The target is a DUF1659 domain-containing protein from Clostridium gasigenes.

Target sequence: MAVNSVLVDSAVVVKYKVGVDTKGNDIIKSQRANDLNLLATEETLMDLGDIIGGFISYPISQVTNETVTLLSR

Starting nanobody, numbered sequentially rather than by an antibody scheme: EVQLVESGGGVVQPGGSLRLSCAASGSTSPPPQMYWYRQAAGIERELIATILITGKPEYVDSVKGRFTISRDNSENTMYLQMNSLRAEDTGLYYCAALGFDGDPLKTYWGQGTLVTVSS

All structures here come from a model, and every effect on binding is a prediction made from them, not a measurement.

## Ser29, Leu52 and Pro104

Q: What happens when the binder takes one swap in each CDR loop, Ser29→His/Leu52→Lys/Pro104→Leu?

A: It ranks far worse than the starting design, which is kept. Binder Leu52 rests against the target's helical Leu48 and Ile51, Pro104 lies against target Arg32 and Asn34, and Ser29 grazes target Phe55. The variant cannot be placed reliably. A charged lysine on a hydrophobic patch is a plausible cause, but the three swaps cannot be separated.

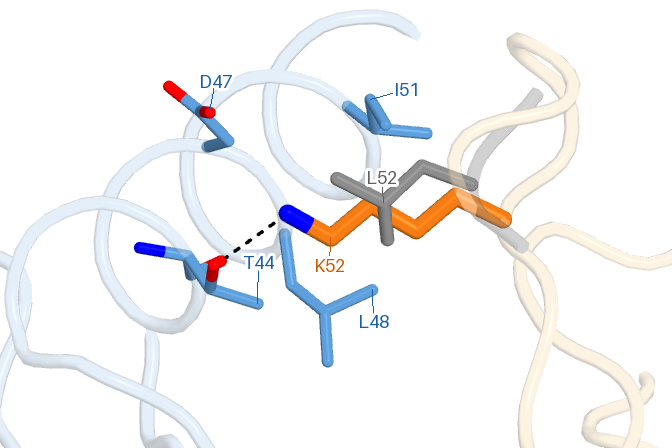
Binder Leu52→Lys, with the old side chain in gray, the new one in orange, and target Thr44, Asp47, Leu48 and Ile51 in blue. Each close-up shows one of several predicted models, with close polar atoms joined by dashes; only those that persist from model to model count as bonds in the text.

## Lysine at 103

Q: How does a charge reversal in the binder's CDR3, Asp103→Lys, fare?

A: It is predicted to bind more weakly, so the starting design stays. Asp103 lies against target Gln31 and hydrogen-bonds to the backbone of target Arg32. With lysine, the model finds no convincing arrangement. A long, positive side chain may fit poorly so close to the target's strand and its arginine.

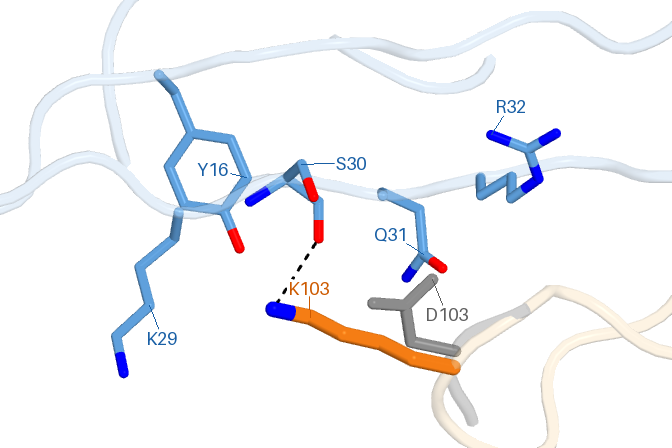
Binder Asp103→Lys near target Lys29, Ser30, Gln31 and Arg32.

## Glutamate at 56

Q: What about the opposite reversal in CDR2, Lys56→Glu?

A: The design is much less likely to bind, by the model, and is dropped. Binder Lys56 forms a salt bridge with target Asp47 and a hydrogen bond with target Thr44. The variant has no dependable pose, but glutamate would presumably turn the attraction to Asp47 into repulsion.

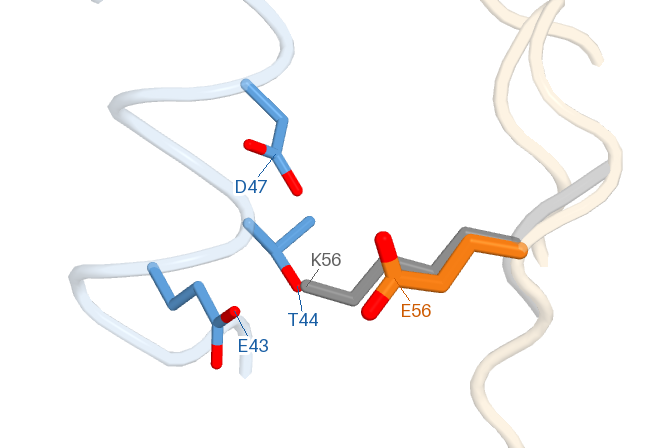
Binder Lys56→Glu laid onto the earlier pose, beside target Glu43, Thr44 and Asp47.

## Lysine at 54

Q: What does an added positive charge in CDR2, Thr54→Lys, do?

A: It is expected to reduce affinity sharply, so threonine stays. Binder Thr54 sits against Ile51 on the target's helix, and after the swap the model cannot settle on a complex. Threonine is compact and offers a methyl group, which probably suits that hydrophobic neighbor better than a long, charged chain.

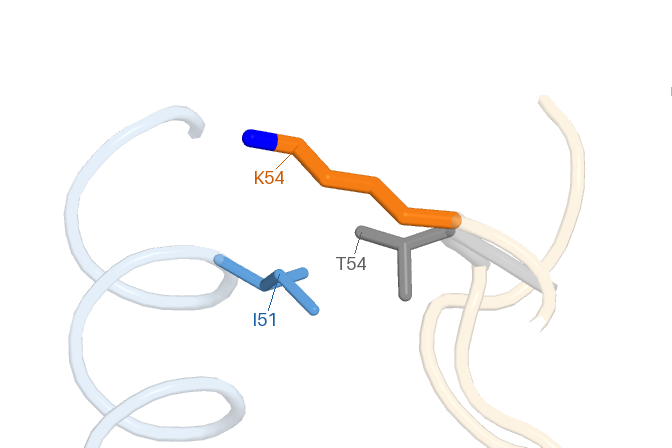
Binder Thr54→Lys overlaid on the earlier pose, next to target Ile51.

## Arginine at 29

Q: Does Ser29→Arg in the binder's CDR1 change the prediction?

A: Hardly: it ranks about the same and is not adopted. Serine only brushes target Phe55, whereas arginine lies against it. Elsewhere, binder Lys56 gains a salt bridge to target Glu43, while binder Phe100 loses touch with target Gln31. The gains and loss may offset each other, and position 29 appears to have room for a large side chain.

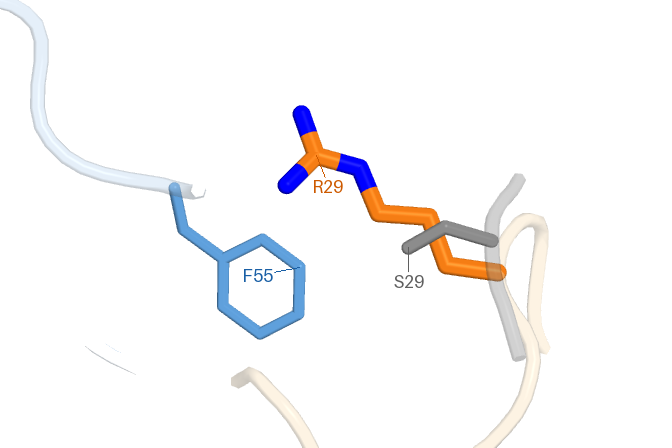
Binder Ser29→Arg beside target Phe55.

## Pro30, Glu58 and Phe100

Q: How does the binder respond to three aromatic swaps, Pro30→Phe/Glu58→Phe/Phe100→Trp?

A: The modelled interface deteriorates badly, and none is kept. In CDR2, Glu58 hydrogen-bonds to target Asn37, Thr44 and the backbone of Thr41. Binder Phe100 meets target Gln31 and Phe55, and binder Pro30 skims Phe55. No reliable structure emerges for the variant. Phenylalanine cannot replace glutamate's hydrogen bonds, though the extra bulk at the other positions could matter too.

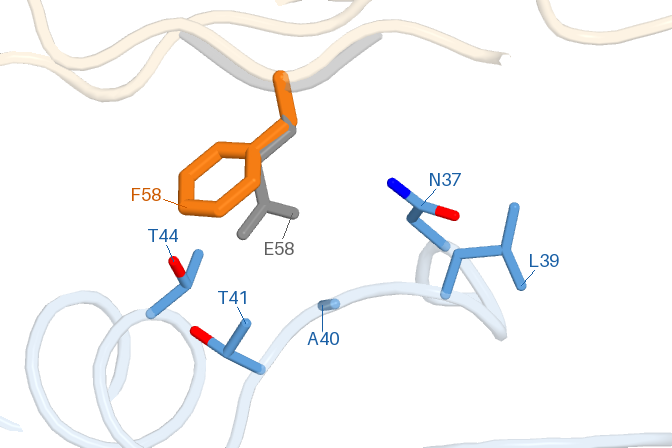
Binder Glu58→Phe placed on the earlier pose, among target Asn37, Ala40, Thr41 and Thr44.

## Threonine at 56

Q: What comes of a small, neutral residue in CDR2, Lys56→Thr?

A: This design ranks far worse, and lysine remains. The model gives no trustworthy pose, but threonine cannot form lysine's salt bridge to target Asp47 and may be too short to reach target Thr44. Because it brings no negative charge, the result suggests that the starting pose depends on what lysine supplies.

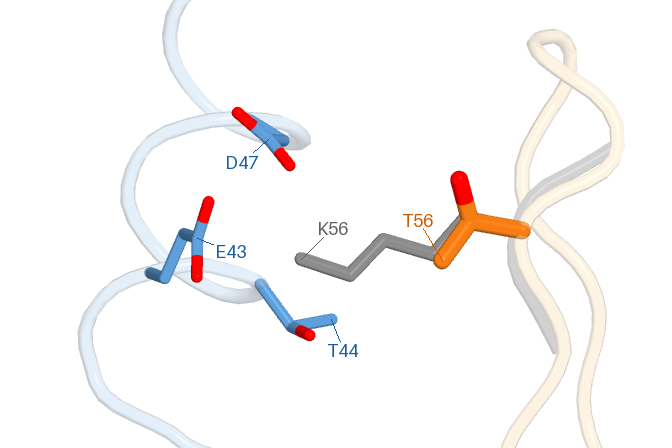
Binder Lys56→Thr superimposed on the earlier pose, with target Glu43, Thr44 and Asp47.

## Glu58, Phe100 and Gly102

Q: Where does Glu58→Arg/Phe100→Leu/Gly102→Asn leave the binder?

A: It is predicted to bind much more weakly, so the starting design stands. The swaps affect Glu58's hydrogen bonds around target Asn37 and Thr44, Phe100's contact with target Gln31 and Phe55, and Gly102's backbone hydrogen bond to target Gln31. The new contacts are too uncertain to describe. Reversing a charge, removing a ring and stiffening the loop could each contribute.

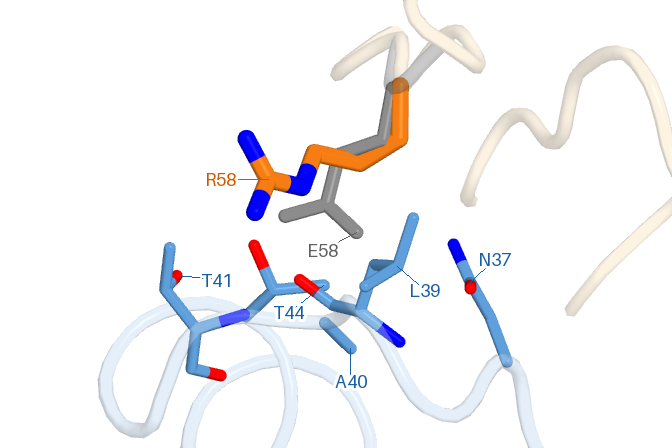
Binder Glu58→Arg laid onto the earlier pose, near target Asn37, Ala40, Thr41 and Thr44.

## Asparagine at 103

Q: What if an acid in CDR3 becomes its amide, Asp103→Asn?

A: The modelled interface improves greatly, and this becomes the best design so far. Binder Asn103 keeps aspartate's contact with target Gln31 and its hydrogen bond to the backbone of target Arg32. It adds hydrogen bonds to target Gln31 and the backbone of target Ser30.

Asparagine is about the size of aspartate but can donate hydrogen bonds as well as accept them, which likely suits this stretch of backbone. The gain comes even though binder Pro32, Gln33 and Phe100 ease away from target Phe55, Leu48 and Gln31, respectively.

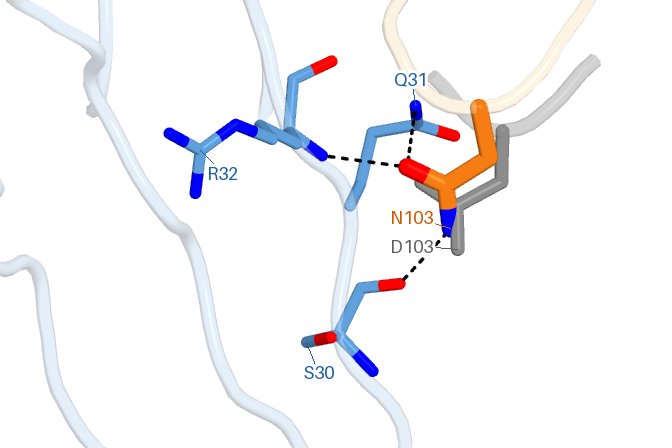
Binder Asp103→Asn alongside target Ser30, Gln31 and Arg32.

## Gln33, Glu58 and Pro104

Q: With Asn103 in place, what does Gln33→Leu/Glu58→Asp/Pro104→Glu do?

A: It ranks better, and all three swaps join the best design so far. Binder Leu33 settles against target Leu48, which glutamine only grazes. Asp58 gives up glutamate's hydrogen bonds to target Asn37 and Thr44 and touches target Leu38 instead. Glu104 just brushes target Gln31, losing proline's contacts with target Arg32 and Asn34.

The binder also shifts. Its Ser29 and Pro32 now meet target Phe55, and Pro32 reaches target Ile51, while its Leu47 and Thr50 leave target Asn37. Closer hydrophobic contact between CDR1 and the helix may explain the gain, but no single swap can take the credit.

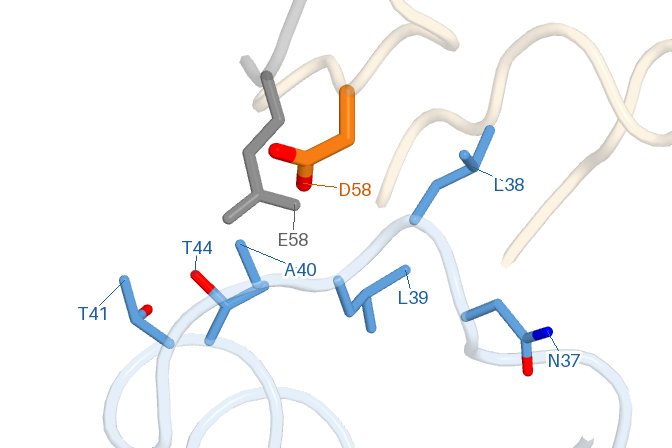
Binder Glu58→Asp with target Asn37, Leu38, Leu39 and Thr44.

## Tyr35, Thr50 and Leu105

Q: How does Tyr35→Ile/Thr50→Leu/Leu105→Ser compare with the best design so far?

A: It is expected to reduce affinity greatly and is set aside. Binder Tyr35 hydrogen-bonds to the backbone of target Asn34 and leans on target Asp35, whereas isoleucine scarcely reaches target Leu36. Binder position 50 trades target Leu39 for Leu38.

Ser105 keeps the backbone hydrogen bond to target Gln31 and adds hydrogen bonds to Gln31 and the backbone of target Arg32, but loses leucine's packing against target Gln31, Ala33 and Ile52. Whichever swap matters most, the new polar contacts do not appear to cover the losses.

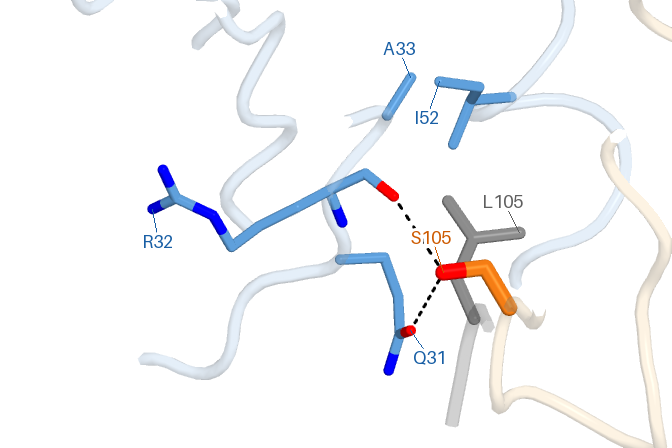
Binder Leu105→Ser among target Gln31, Arg32, Ala33 and Ile52.

## Asp58, Phe100 and Gly102

Q: What is the effect of Asp58→Lys/Phe100→Leu/Gly102→Asn?

A: The design ranks far worse and is discarded. Binder Lys58 touches target Leu39 as well as Leu38, while binder Thr50 loses Leu39. Leu100 retains the contact with target Phe55 but not Gln31, and position 102 has no consistent partner before or after. A long, charged chain beside two leucines or the missing aromatic ring could be responsible, though these modest contact changes do not fully explain so large a drop.

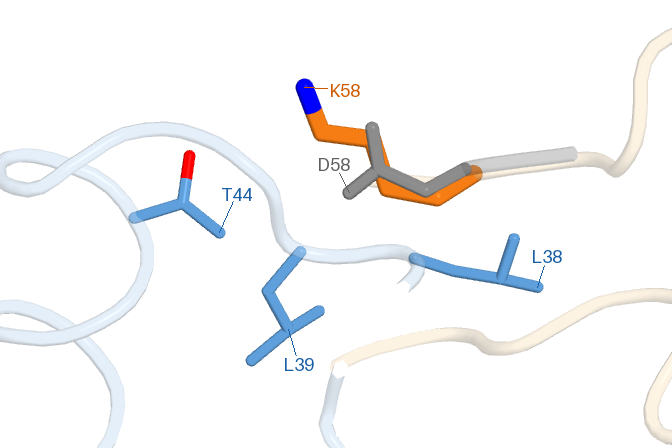
Binder Asp58→Lys near target Leu38, Leu39 and Thr44.

## Lys56, Leu98 and Glu104

Q: How does the binder take Lys56→Asn/Leu98→Val/Glu104→Gln?

A: Predicted binding is essentially unchanged, and the swaps are not carried forward. The shorter Asn56 and Val98 barely reach target Thr44 and Ala33, respectively, and position 104 still only skims target Gln31. Meanwhile, binder Phe100 picks up target Ile52 and Ile56. In the shifted pose, Lys56 already lacks its salt bridge to target Asp47, which may be why replacing it is now tolerated.

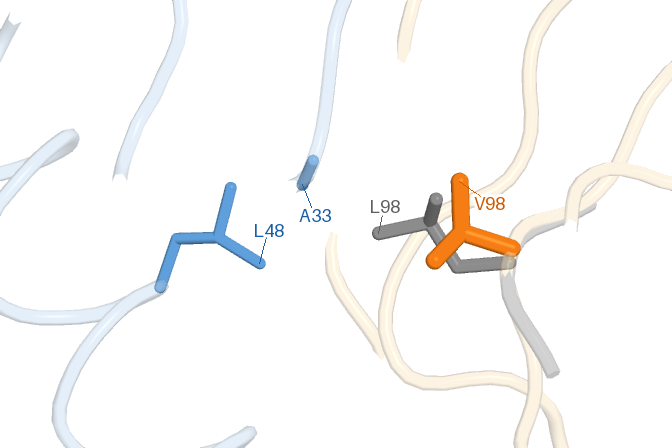
Binder Leu98→Val with target Ala33 and Leu48.

## Methionine at 58

Q: What does a hydrophobic swap in CDR2, Asp58→Met, do on its own?

A: The modelled interface deteriorates, so aspartate stays. Methionine touches both target Leu38 and Leu39, where aspartate touches only Leu38, but binder Thr50 loses its contact with Leu39. Lysine at 58 shows the same pattern, suggesting that a long side chain here competes with Thr50 for the target's loop.

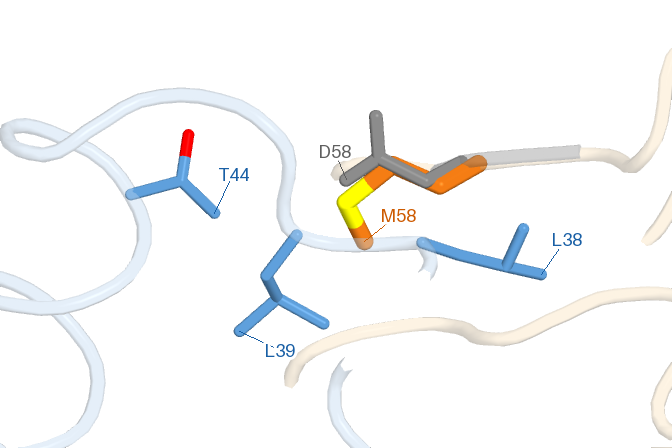
Binder Asp58→Met beside target Leu38, Leu39 and Thr44.

## Asparagine at 58

Q: And what of Asp58→Asn, which removes the charge at nearly the same size?

A: It ranks about level with the best design so far, which is retained. Binder Asn58 touches target Leu38 and Leu39, and this time binder Thr50 keeps Leu39 and adds Leu38. Set beside methionine, this suggests that being short and polar matters more here than being negative.

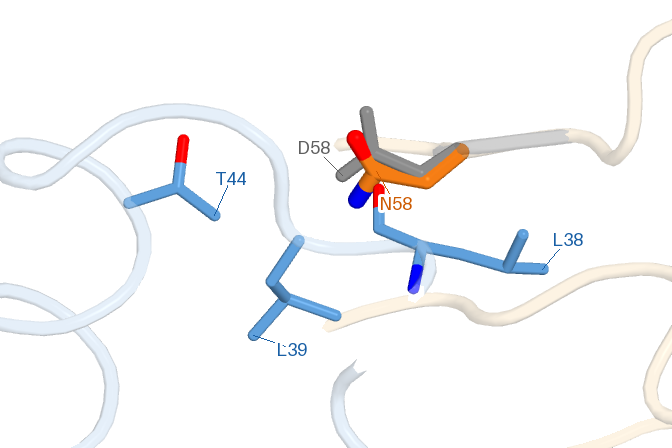
Binder Asp58→Asn next to target Leu38, Leu39 and Thr44.

## Threonine at 53

Q: What follows from a smaller, more polar residue in CDR2, Ile53→Thr?

A: Expected affinity stays about the same, and isoleucine is kept. Either side chain rests against target Ile51, probably because threonine preserves isoleucine's branched shape near the backbone. In the variant, binder Leu52 also reaches target Ile51 and binder Pro32 meets target Ile52, with no clear benefit.

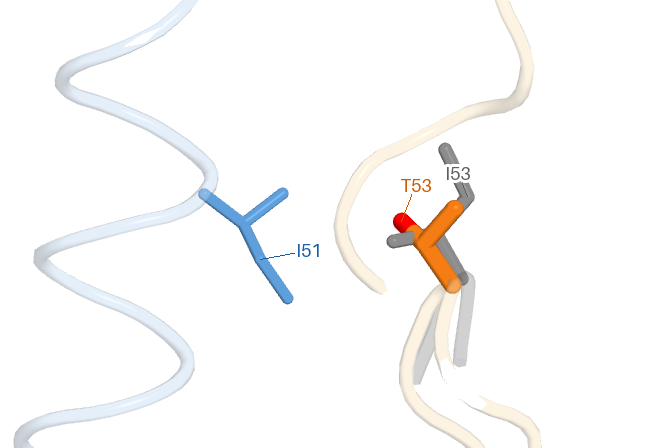
Binder Ile53→Thr beside target Ile51.

## Tyrosine at 33

Q: How does an aromatic ring in CDR1, Leu33→Tyr, fare?

A: By the model, the design is far less likely to bind, so leucine remains. Binder Leu33 makes a hydrophobic contact with target Leu48, and with tyrosine the complex cannot be modelled with confidence. The larger, rigid ring may simply not fit against the helix.

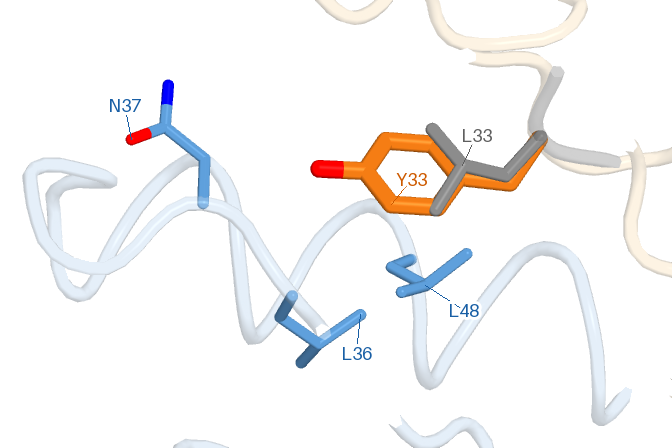
Binder Leu33→Tyr with target Leu36, Asn37 and Leu48.

## Pro30, Asp58 and Gly102

Q: What does Pro30→Asp/Asp58→Arg/Gly102→Asn do to the binder?

A: It ranks far worse, and the swaps are dropped. Beforehand, Pro30 grazes target Phe55, Asp58 touches target Leu38, and Gly102 has no steady partner. Afterward there is no credible pose to inspect. Arginine fits the pattern of long side chains faring poorly at 58, but replacing proline and glycine could also reshape their loops.

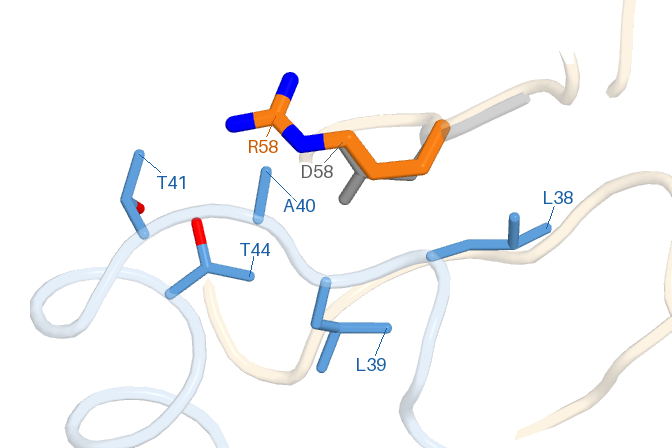
Binder Asp58→Arg overlaid on the earlier pose, near target Leu38, Leu39, Ala40 and Thr44.

## Arginine at 35

Q: What happens with Tyr35→Arg in the binder's CDR1?

A: It is predicted to bind more weakly, so tyrosine stays. Arginine keeps the hydrogen bond to the backbone of target Asn34 and forms a salt bridge with target Asp35, which tyrosine simply lies against. Some contacts appear elsewhere, but binder Ser29, Leu47 and Thr50 lose target Phe55, Leu38 and Leu39, respectively. The salt bridge apparently does not repay the loss of the ring and the rearrangement around it.

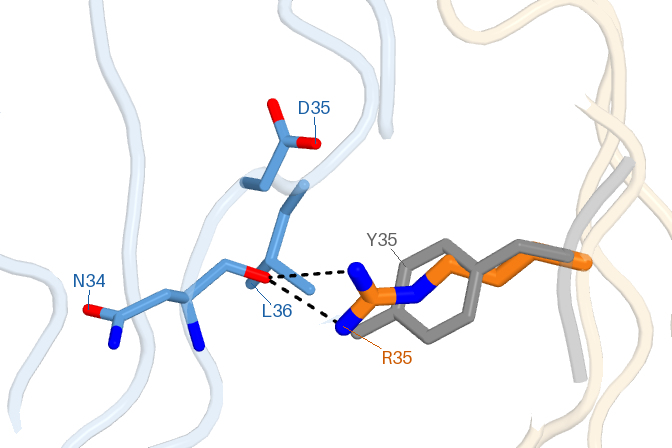
Binder Tyr35→Arg alongside target Asn34, Asp35 and Leu36.

## What this target wants from a binder

The best design overall carries Gln33→Leu/Glu58→Asp/Asp103→Asn/Pro104→Glu. It ranks far better than the start, and its interface is predicted with confidence.

Final sequence: EVQLVESGGGVVQPGGSLRLSCAASGSTSPPPLMYWYRQAAGIERELIATILITGKPDYVDSVKGRFTISRDNSENTMYLQMNSLRAEDTGLYYCAALGFDGNELKTYWGQGTLVTVSS

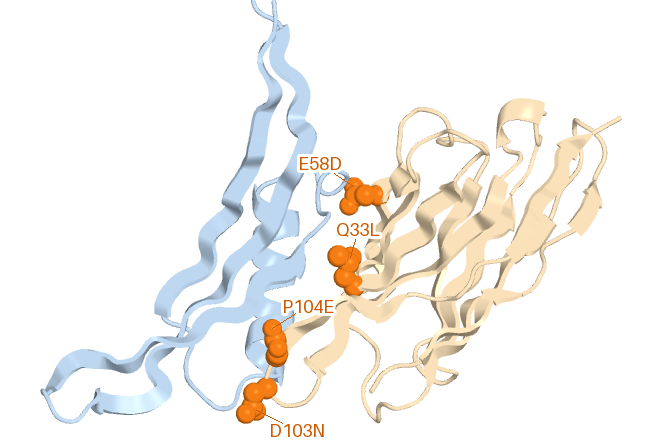
The whole final complex, with the target in pale blue, the binder in pale orange and the side chains that differ from the start as orange spheres.

The predictions favor a binder that covers the hydrophobic face of the target's helix, formed by Leu48, Ile51, Ile52 and Phe55. Binder Pro32, Leu33, Leu52, Ile53, Phe100 and Leu105 do most of that work with nonpolar side chains. Position 33 suits leucine far better than tyrosine, while 53 accepts threonine. The case for Leu52, Phe100 and Leu105 is less direct, since they are changed only alongside other residues.

Along the target's strand and loop from Gln31 to Asp35, the model favors hydrogen bonding backed by packing. Neutral Asn103 is the clearest single gain for the binder. In the final pose, binder Asn103 and Leu105 hydrogen-bond to target Gln31 through their backbones, Tyr35 to the backbone of target Asn34, and framework Tyr37 to target Asp35. Beside target Leu38 and Leu39, binder position 58 does best with a short, polar aspartate or asparagine, which seems to leave room for Thr50.

The predictions argue against lysine at binder positions 54 and 103 in the starting pose, and against tyrosine at 33, arginine at 35 and long side chains at 58 in the final one. They also favor keeping binder Lys56 wherever it pairs with target Asp47, though it appears replaceable once the pose shifts and that salt bridge is gone.